The target is a zinc-finger domain-containing protein from Archaea; the stretch used here may be one domain of a longer chain. The binder is a nanobody, a single antibody domain that usually reaches its target through three loops, CDR1, CDR2 and CDR3, with some help from the framework between them. Binder residues are numbered sequentially along the chain shown, not by an antibody scheme.

Target sequence: MSQREELEKLAKACEECSGKDTASLDEHLEKCPVCREYKMKAEKINQMMEAVHMLASKPDEERRKILSARMEQFASMPEDKRITAISDMLDSIAELSEEDRIKIAKTRTDIITSLPEQKKEVLMGTLKKVIAGWTHDRKMMEKQAVMAATQDYFILKRMIVRMMFKNMLE

Starting binder sequence: EVQLVESGGGLVQTGGSLRLSCTASGSFVLFSRMGWYRQVPGTQYELVAGISLRGITNYEDSVKGRFTISRDNAKNTLYLQMNSLKPEDTGMYYCAGRAFGDTKPSWGQGTQVTVSS

Predicted structure:
Amino acid sequence: MSQREELEKLAKACEECSGKDTASLDEHLEKCPVCREYKMKAEKINQMMEAVHMLASKPDEERRKILSARMEQFASMPEDKRITAISDMLDSIAELSEEDRIKIAKTRTDIITSLPEQKKEVLMGTLKKVIAGWTHDRKMMEKQAVMAATQDYFILKRMIVRMMFKNMLE
Amino acid sequence: EVQLVESGGGLVQTGGSLRLSCTASGSFVLFSRMGWYRQVPGTQYELVAGISLRGITNYEDSVKGRFTISRDNAKNTLYLQMNSLKPEDTGMYYCAGRAFGDTKPSWGQGTQVTVSS
């Protein structure tokens, strides 16, 4: 379904707007601030989805560079904004194929193992808070992605990284 | 501020079915993730089912195969179909949603589900 078709359905369902006889979607969006704000948020979500699809499609080195910069930004945020940003990104990644989720998880674990300990603790601490509200089924999906992402690590590195995630995914 | 309103709770016998609904007032808030939570008396809140914007679902083991979560984005409505109900499913059921960019989820006031023997 195109974004325009979705917006038309939402405009028809808009209680404030369905009682008004507008000729077109564009006229409706000009007159209704509620539907205009919804459109802006839907566009932001679509942009995030395009970004995570593109991230998964990039060569490994380029994906690492992009994700590393993003994780540095996350580590520098106040905690409440960091929780929101990580939740948004993880919700978007969850919409990807299993193969693409594993590619991103591999790059993420590679970056985490190379971060200074203080940044690692900040990011993992936030991730623990985000995951705490997940169902068991969603936690198992993430656990499987981490297992696949770390499969080719040296034994000691693999054990350390898997232990880091095991405590929050139980 | 968005207000979530649950309906569809009630008293049902073991093995019965209920369908819960949750509708957002103010209508066009787009939730990136929505879910149904329950509080069984004497326990903490538990997320029993979650659903993504595009309809990807996740369930707790105790309800998997019996409960089905779904959403209608155009109506800004969340559903929980509950089949093969057991007395341990008794509790207050809340819908909750988090919009992109928000720190805190929006919560409903809850609807009571009581499953008798």

All structures and binding outcomes here are computed from models, and none has been tested by experiment.

The starting design has no reliably modeled position on the target, so its contacts cannot be read residue by residue. It is the first working design. Each variant below is compared with the working design of the moment, and its replacements are kept only if the predicted binding improves. In the answers, a salt bridge is a close pairing of opposite charges, and packing means side chains resting against a neighbor.

### Variant 1: p.Ser32Phe

How would p.Ser32Phe change the interaction with the target? Residue 32 lies in CDR1. Serine is small and polar, phenylalanine large and aromatic. What Ser32 touches is unknown, because the starting pose is unreliable.

Result: It is predicted to strengthen it, and Phe32 enters the working design. The new ring packs against Ile45, Asp91 and Ser92 of the target. A likely reason is size: the ring offers far more surface to bury than serine does.

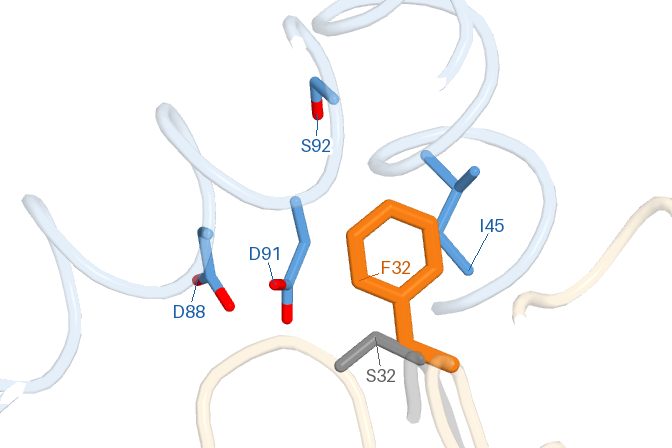
Close-up of p.Ser32Phe, with the old side chain in gray, the new one in orange and target residues Ile45, Asp88, Asp91 and Ser92 in blue. Only one of the repeated predictions is pictured each time, with dashes for its possible hydrogen bonds; the description keeps to bonds found in a majority of the models.

### Variant 2: p.Leu53Asn

Is the p.Leu53Asn variant worth synthesizing if the goal is tighter predicted binding? Leu53, in CDR2, packs against the target's Ile45. The replacement exchanges a greasy side chain for a polar one.

Result: Probably not; predicted binding looks unchanged, and Leu53 stays. Asn53 no longer packs on Ile45, but its backbone hydrogen-bonds to the target's Glu95. Nearby, the binder's Leu30 shifts from Ala42 and Ile45 to Lys41. The lost nonpolar contact and the new hydrogen bond may roughly cancel.

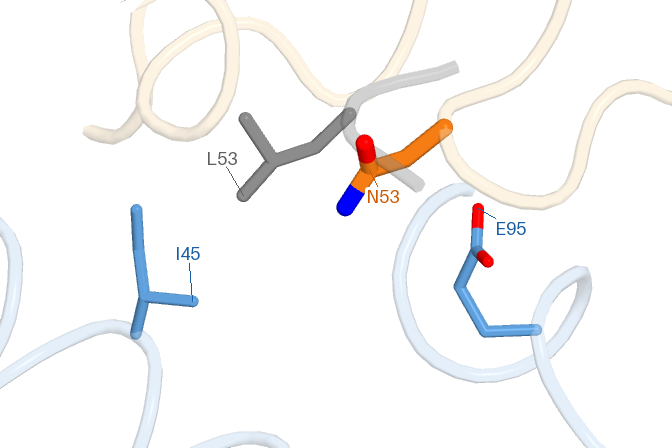
Close-up of p.Leu53Asn with target residues Ile45 and Glu95.

### Variant 3: p.Phe28Leu + p.Leu53Arg + p.Ile56Arg

After p.Phe28Leu + p.Leu53Arg + p.Ile56Arg, does the binder bind the target more or less avidly? In the working design, Phe28 of CDR1 packs on the target's Ala13. In CDR2, Leu53 packs on Ile45 and Ile56 on Glu95.

Result: Much more avidly, according to the prediction, and all three replacements are carried forward. Arg53 forms a salt bridge with the target's Glu6, still packs on Ile45, and hydrogen-bonds to Glu95 through its backbone. The side chain of Arg56 hydrogen-bonds to the backbone of Glu95, though it also sits near the like-charged Arg101. Leu28 has no lasting contact.

The whole binder also shifts. Ser27 now packs on Tyr38, Leu30 on Lys41 and Phe32 on Asp88, while Phe32 leaves Ile45 and Phe100 leaves Met48. Positive charge facing the target's glutamates probably helps, but the three replacements arrive together, so none can be credited alone.

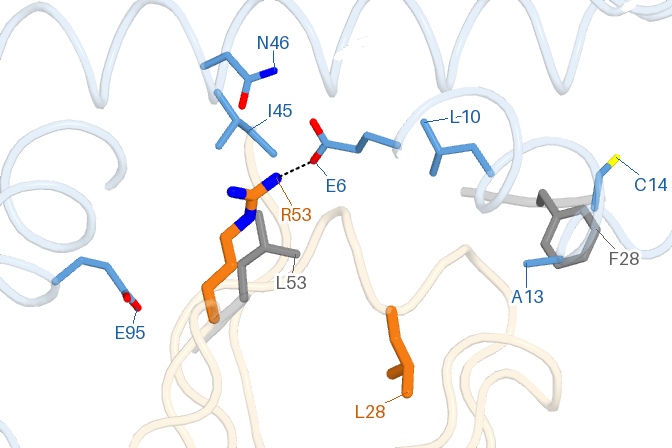
Close-up of p.Leu53Arg and p.Phe28Leu with target residues Glu6, Leu10, Ala13, Cys14, Ile45, Asn46 and Glu95.

### Variant 4: p.Thr103Pro

How would p.Thr103Pro change the interaction with the target? Thr103 is in CDR3 and packs on the target's Ile83. Proline removes the hydroxyl group and puts a compact ring in its place.

Result: It is predicted to strengthen it, so Pro103 joins the working design. Yet Pro103 makes only light contact with Ile83, Thr84 and Ser87. The contacts alone do not explain the gain.

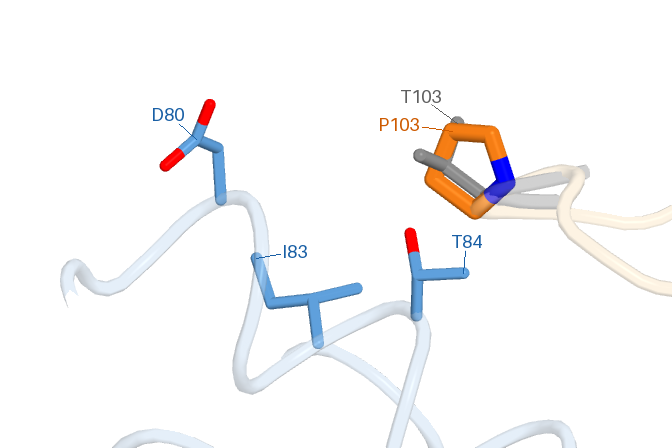
Close-up of p.Thr103Pro with target residues Asp80, Ile83 and Thr84.

### Variant 5: p.Phe32Lys

Is the p.Phe32Lys variant worth synthesizing if the goal is tighter predicted binding? Phe32 now packs on Asp88, Asp91 and Ser92 of the target. The replacement trades its aromatic ring for a flexible, positively charged chain beside two aspartates.

Result: No, it is predicted to bind far worse, and Phe32 is retained. The model gives no trustworthy position for the variant, so no contacts of Lys32 can be described. The likely loss is the aromatic surface, which lysine's charge does not appear to replace even beside acidic residues.

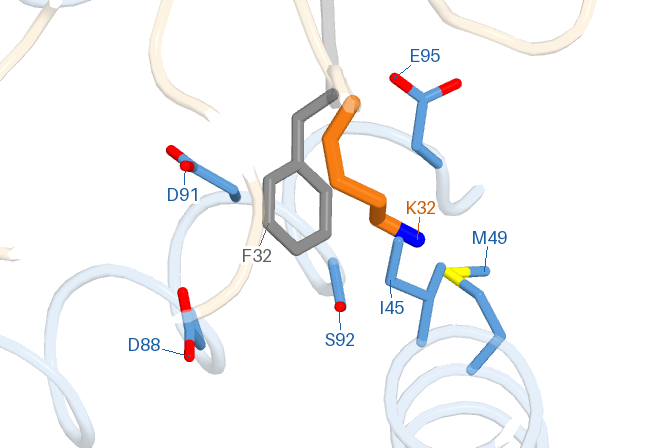
Close-up of p.Phe32Lys with target residues Ile45, Met49, Asp88, Asp91, Ser92 and Glu95.

### Variant 6: p.Leu30Pro + p.Asn58Arg + p.Pro105Asp

After p.Leu30Pro + p.Asn58Arg + p.Pro105Asp, does the binder bind the target more or less avidly? Leu30, in CDR1, packs on Tyr38, Lys41, Ala42 and Ile45. Asn58, in CDR2, has no lasting contact, and Pro105, in CDR3, packs on Gly133.

Result: Apparently neither; predicted binding looks unchanged, and none of the three is kept. Pro30 holds on to Tyr38, Lys41 and Ile45. Arg58 forms a salt bridge with the target's Asp137, and Asp105 lightly touches Gly133, Trp134 and Thr135.

Leu28 gains packing on Leu10, Val34 and Tyr38. In exchange, Ser27 leaves Tyr38, Arg53 stops packing on Glu95, and the Arg98 side chain loses its hydrogen bond to the backbone of Ser87. Gains and losses may balance, but this variant cannot separate the three effects.

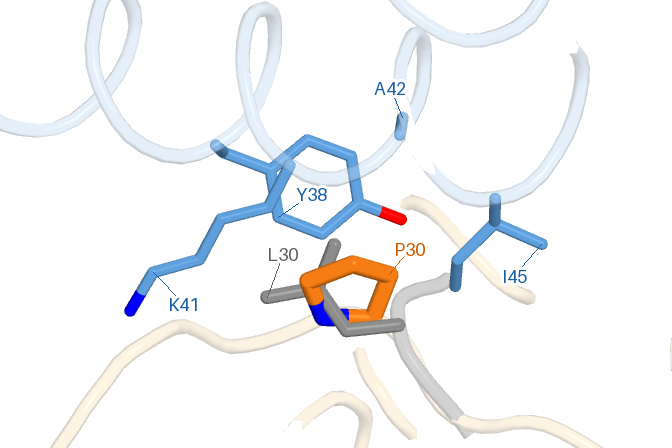
Close-up of p.Leu30Pro from this triple variant, with target residues Tyr38, Lys41, Ala42 and Ile45.

### Variant 7: p.Leu30Pro

How would p.Leu30Pro, on its own, change the interaction with the target? Leu30 rests on Tyr38, Lys41, Ala42 and Ile45, a mostly nonpolar patch.

Result: It likely wouldn't change it, by this prediction, and Leu30 remains. Pro30 packs on the same four residues. Around it, Leu28 gains Leu10 and Val34, and Ser52 gains a hydrogen bond to Glu95. Ser27 loses Tyr38, Phe32 loses Ser92, and Arg53 loses its packing on Glu95. Proline is also nonpolar, which probably explains why the patch stays covered.

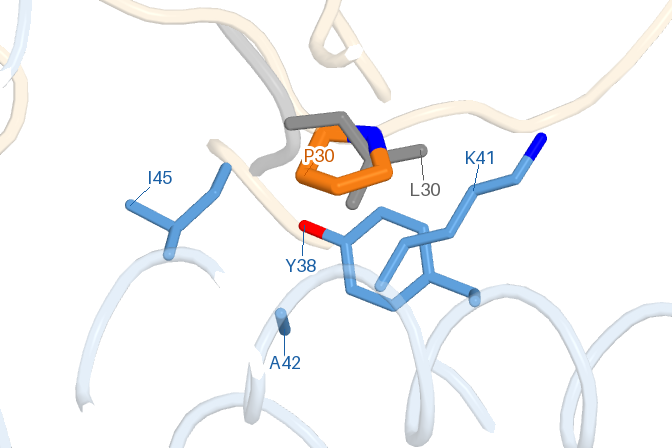
Close-up of p.Leu30Pro as a single replacement, with target residues Tyr38, Lys41, Ala42 and Ile45.

### Variant 8: p.Pro105Asp

Is the p.Pro105Asp variant worth synthesizing if the goal is tighter predicted binding? Pro105 packs on the target's Gly133, and the replacement puts a negative charge there.

Result: No, it is predicted to bind far worse, and Pro105 stays. Asp105 keeps no lasting contact. Tyr37, a framework residue, loses its hydrogen bonds to the target's Thr135 and Asp137 and its packing on Asp137. Arg33 comes close to the like-charged Arg138, while Ser52 gains a hydrogen bond to Glu95.

A negative charge in a region that includes the target's Asp137 is a plausible cause. Variant 6 tolerates this same replacement, so one or both of its companions may offset the cost.

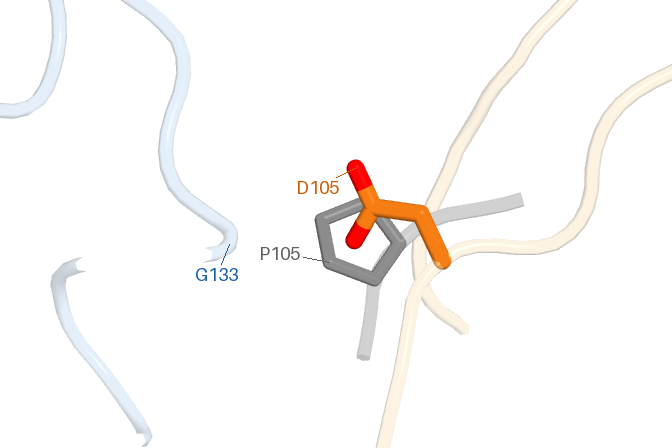
Close-up of p.Pro105Asp with target residue Gly133.

### Variant 9: p.Asp102Tyr

After p.Asp102Tyr, does the binder bind the target more or less avidly? Asp102, in CDR3, only grazes the target's Thr84. Tyrosine is larger and aromatic.

Result: Apparently neither; predicted binding looks unchanged, and Asp102 is kept. Tyr102 makes slight contact with Lys41 and Thr84. Arg53 gains a hydrogen bond to Asn46, while Pro105 gives up Gly133. The larger side chain seems to find little surface to cover.

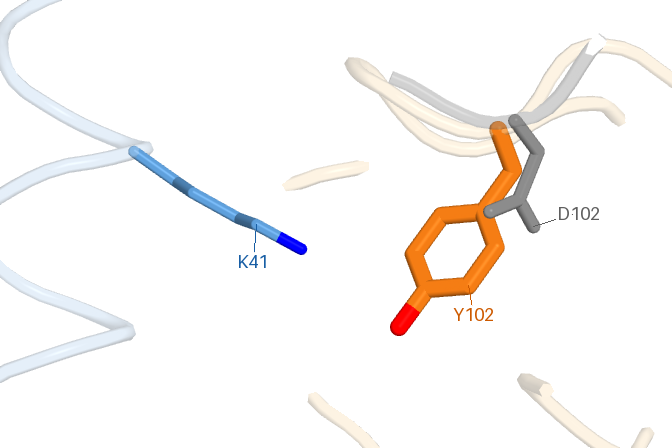
Close-up of p.Asp102Tyr with target residue Lys41.

### Variant 10: p.Asn58Arg

How would p.Asn58Arg, on its own, change the interaction with the target? Asn58, in CDR2, makes no lasting contact. Arginine is longer and carries a positive charge, so it could reach partners that asparagine cannot.

Result: It likely wouldn't change it, according to the model, and Asn58 remains. Arg58 merely brushes Met141. The salt bridge to Asp137 seen in variant 6 does not appear here. Ser52 gains a hydrogen bond to Glu95. Without an acidic partner, the added charge probably contributes little.

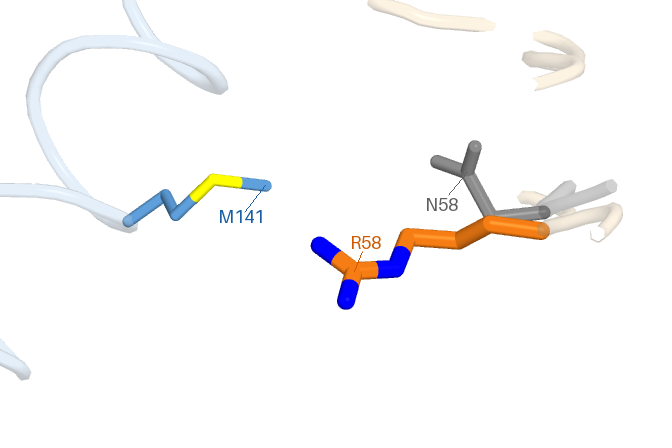
Close-up of p.Asn58Arg with target residue Met141.

### Variant 11: p.Arg56Asn

Is the p.Arg56Asn variant worth synthesizing if the goal is tighter predicted binding? The side chain of Arg56 hydrogen-bonds to the backbone of the target's Ala94 and Glu95, but lies near the positive Arg101. Asparagine is shorter and uncharged.

Result: Probably not; predicted binding looks unchanged, and Arg56 stays. Asn56 has no lasting contact. Ser27 loses its packing on Tyr38, and Arg33 loses its salt bridge with Asp137. The hydrogen bonds of Arg56 may add little overall, perhaps because its charge is poorly placed beside Arg101.

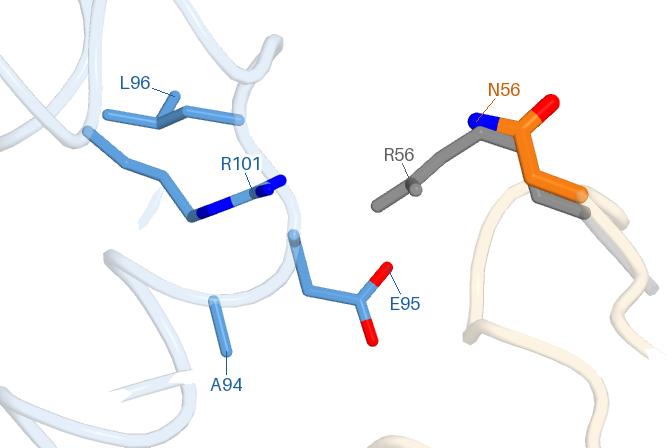
Close-up of p.Arg56Asn with target residues Ala94, Glu95, Leu96 and Arg101.

### Variant 12: p.Gly101Asn

After p.Gly101Asn, does the binder bind the target more or less avidly? Gly101 is in CDR3, where its backbone hydrogen-bonds to the target's Asp88. The replacement adds a polar side chain to a residue that had none.

Result: Apparently neither; predicted binding looks unchanged, and Gly101 is retained. The backbone of Asn101 makes the same hydrogen bond to Asp88. Since the contact belongs to the backbone, a modest side chain can probably be added without disturbing it.

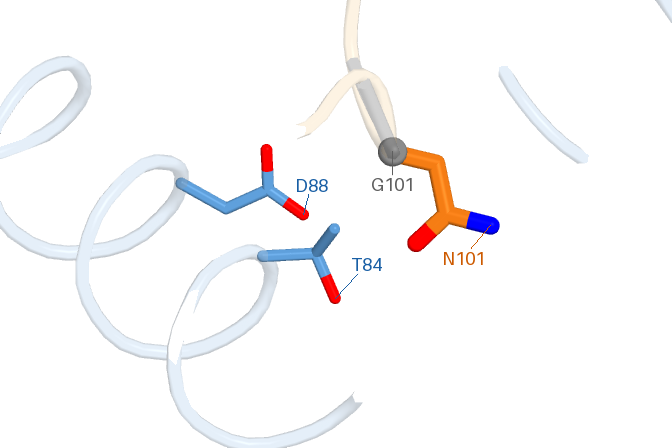
Close-up of p.Gly101Asn with target residues Thr84 and Asp88.

### Variant 13: p.Leu30Asp

How would p.Leu30Asp change the interaction with the target? Leu30 still packs on Tyr38, Lys41, Ala42 and Ile45. Aspartate gives up greasy surface but brings a negative charge near Lys41.

Result: It likely wouldn't change it, by this prediction, and Leu30 remains. Asp30 packs on Lys41 and forms a salt bridge with it, but leaves the other three residues. Ser27 also loses Tyr38, and Tyr37 loses its packing on Asp137. The new charge pair may make up for the lost nonpolar contact.

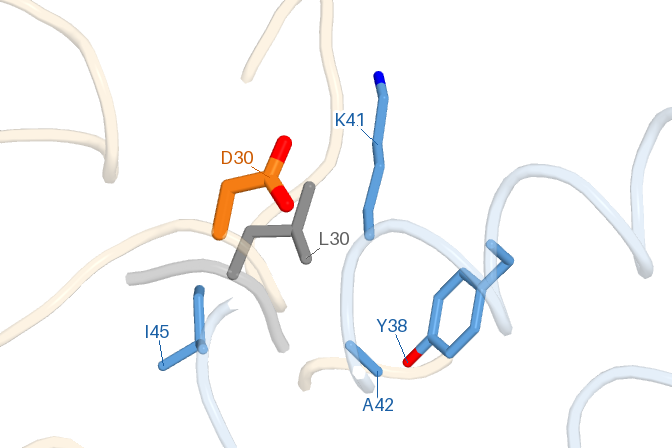
Close-up of p.Leu30Asp with target residues Tyr38, Lys41, Ala42 and Ile45.

### Variant 14: p.Phe32Arg

Is the p.Phe32Arg variant worth synthesizing if the goal is tighter predicted binding? Phe32 packs on Asp88, Asp91 and Ser92. Arginine is long and positive, with more ways to hydrogen-bond than lysine.

Result: No, it is predicted to bind far worse, and Phe32 is kept. This time contacts are visible: Arg32 packs on Ile45, Met49, Ser92 and Glu95 and hydrogen-bonds to Ser92. It no longer packs on Asp88 or Asp91, and no salt bridge to either appears. Leu30 also loses Ala42, and Arg53 its packing on Glu95. As with lysine, the missing aromatic ring is the likeliest cause, although the number of new contacts would not have foretold so large a drop.

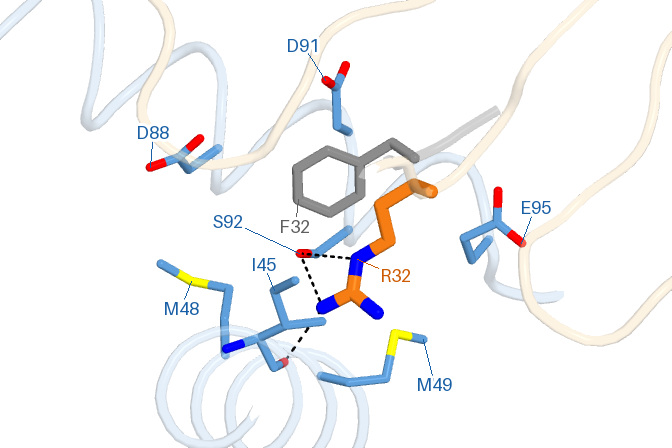
Close-up of p.Phe32Arg with target residues Ile45, Met48, Met49, Asp88, Asp91, Ser92 and Glu95.

### Variant 15: p.Gly101Ser

After p.Gly101Ser, does the binder bind the target more or less avidly? The Gly101 backbone hydrogen-bonds to Asp88, and serine adds only a small polar group.

Result: Apparently neither; predicted binding looks unchanged, and Gly101 stays. The backbone hydrogen bond to Asp88 persists. Serine's small size probably lets it fit, but it gains no contact of its own.

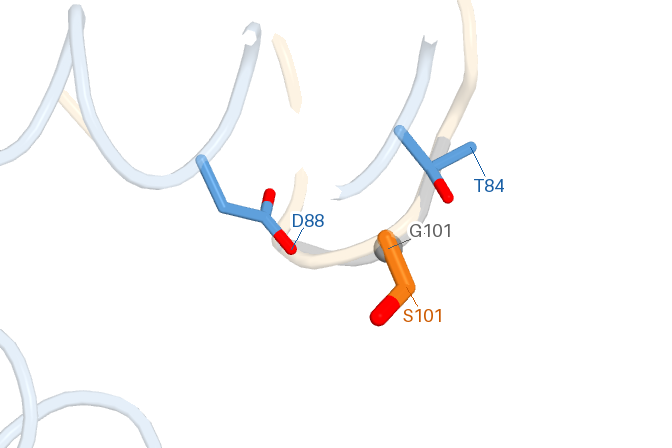
Close-up of p.Gly101Ser with target residues Thr84 and Asp88.

### Variant 16: p.Pro105Leu

How would p.Pro105Leu change the interaction with the target? Pro105 packs on Gly133. Leucine is also nonpolar, but more flexible.

Result: It likely wouldn't change it, according to the model, and Pro105 remains. Leu105 lightly touches Gly133 and Thr135. Ser27 loses Tyr38, and Arg33 loses its salt bridge with Asp137. Set beside the aspartate of variant 8, this suggests that an uncharged, nonpolar side chain matters more here than proline itself.

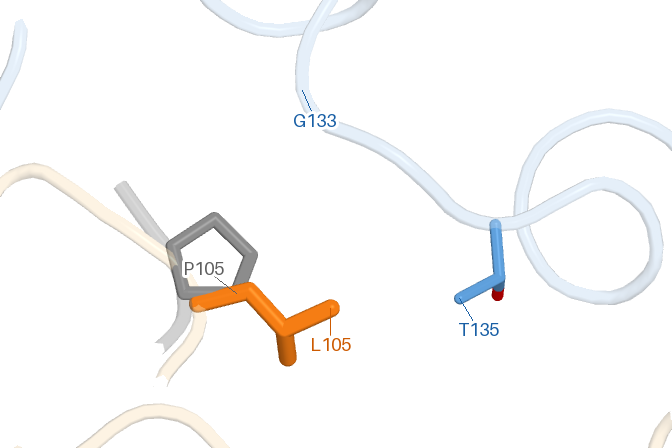
Close-up of p.Pro105Leu with target residues Gly133 and Thr135.

### Variant 17: p.Arg56Lys

Is the p.Arg56Lys variant worth synthesizing if the goal is tighter predicted binding? Arg56 hydrogen-bonds through its side chain to the backbone of Ala94 and Glu95, near Arg101. Lysine keeps the positive charge.

Result: Probably not; predicted binding looks unchanged, and Arg56 is retained. Lys56 has no lasting contact, and Ser27 loses Tyr38. Together with the asparagine variant, this suggests that the hydrogen bonds of Arg56 are not essential to the predicted affinity.

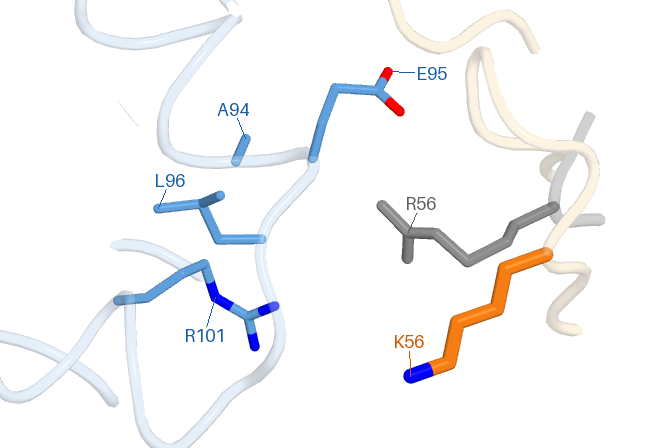
Close-up of p.Arg56Lys with target residues Ala94, Glu95, Leu96 and Arg101.

### Variant 18: p.Phe100Ile + p.Gly101Tyr + p.Pro103Trp

After p.Phe100Ile + p.Gly101Tyr + p.Pro103Trp, does the binder bind the target more or less avidly? All three positions are in CDR3. Phe100 packs on Lys44, Ile45 and Asp88, the Gly101 backbone hydrogen-bonds to Asp88, and Pro103 lightly touches Ile83, Thr84 and Ser87.

Result: Far less avidly, by this prediction, and none of the three is adopted. The variant has no dependable modeled position, so its new contacts are unknown. Losing the ring at 100 and adding bulk at 101 and 103 may both hurt, but the replacements cannot be told apart.

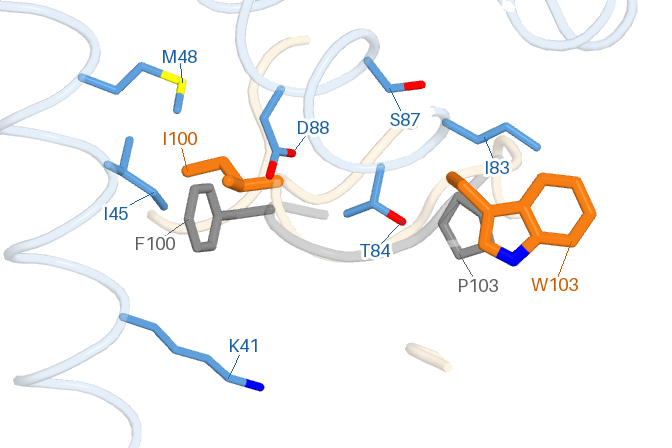
Close-up of p.Phe100Ile and p.Pro103Trp, laid onto the earlier design's pose, with target residues Lys41, Ile45, Met48, Ile83, Thr84, Ser87 and Asp88.

### The final design

The best design is the working design left after variant 4. It carries p.Ser32Phe, p.Phe28Leu, p.Leu53Arg, p.Ile56Arg and p.Thr103Pro, and is predicted to bind far better than the start.

Final binder sequence: EVQLVESGGGLVQTGGSLRLSCTASGSLVLFFRMGWYRQVPGTQYELVAGISRRGRTNYEDSVKGRFTISRDNAKNTLYLQMNSLKPEDTGMYYCAGRAFGDPKPSWGQGTQVTVSS

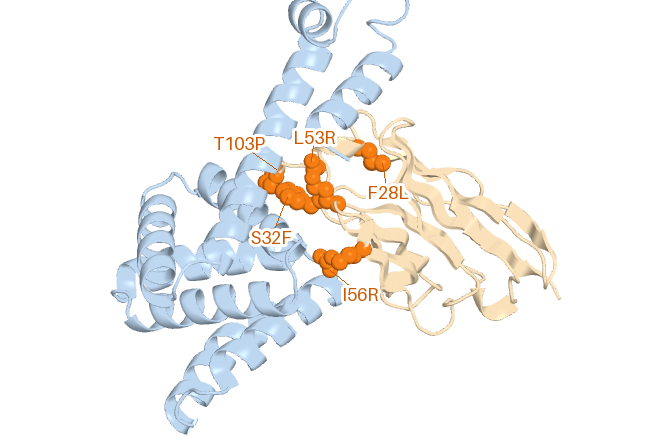
The whole final complex, with the target in pale blue, the binder in pale orange and the side chains that differ from the start as orange spheres.

### What this target wants from a binder

The predictions favor an aromatic side chain at position 32, against Asp88, Asp91 and Ser92. Phenylalanine improves on serine there, while lysine and arginine are both sharply worse. Acidic neighbors alone are therefore a poor reason to place a positive charge.

In CDR2, the set containing Arg53 and Arg56 is strongly favored, but its gain cannot be divided. In the final model, Arg53 packs on Ile45 and Glu95 and its backbone hydrogen-bonds to Glu95; the earlier salt bridge to Glu6 is no longer seen. Position 56 is tolerant, since asparagine and lysine look equivalent to arginine.

In CDR3, the predictions favor keeping position 105 nonpolar and avoiding aspartate there unless other changes compensate. Proline is favored over threonine at 103. Position 101 accepts small polar side chains while its backbone holds Asp88. Phe100 covers Lys44, Ile45 and Asp88, and altering it together with bulky neighbors at 101 and 103 is disfavored, though the culprit is unknown.

Position 30 is forgiving: it can cover the patch around Tyr38 and Ile45 with a nonpolar side chain or pair with Lys41 through an acidic one. Positions 58 and 102 offer little when changed alone.

Some contacts were never tested by replacement. Arg98 forms salt bridges with Asp88 and Asp91, Arg33 pairs with Asp137, and Tyr37 hydrogen-bonds to Thr135 and Asp137. Keeping them is a sensible default, and their true importance remains open.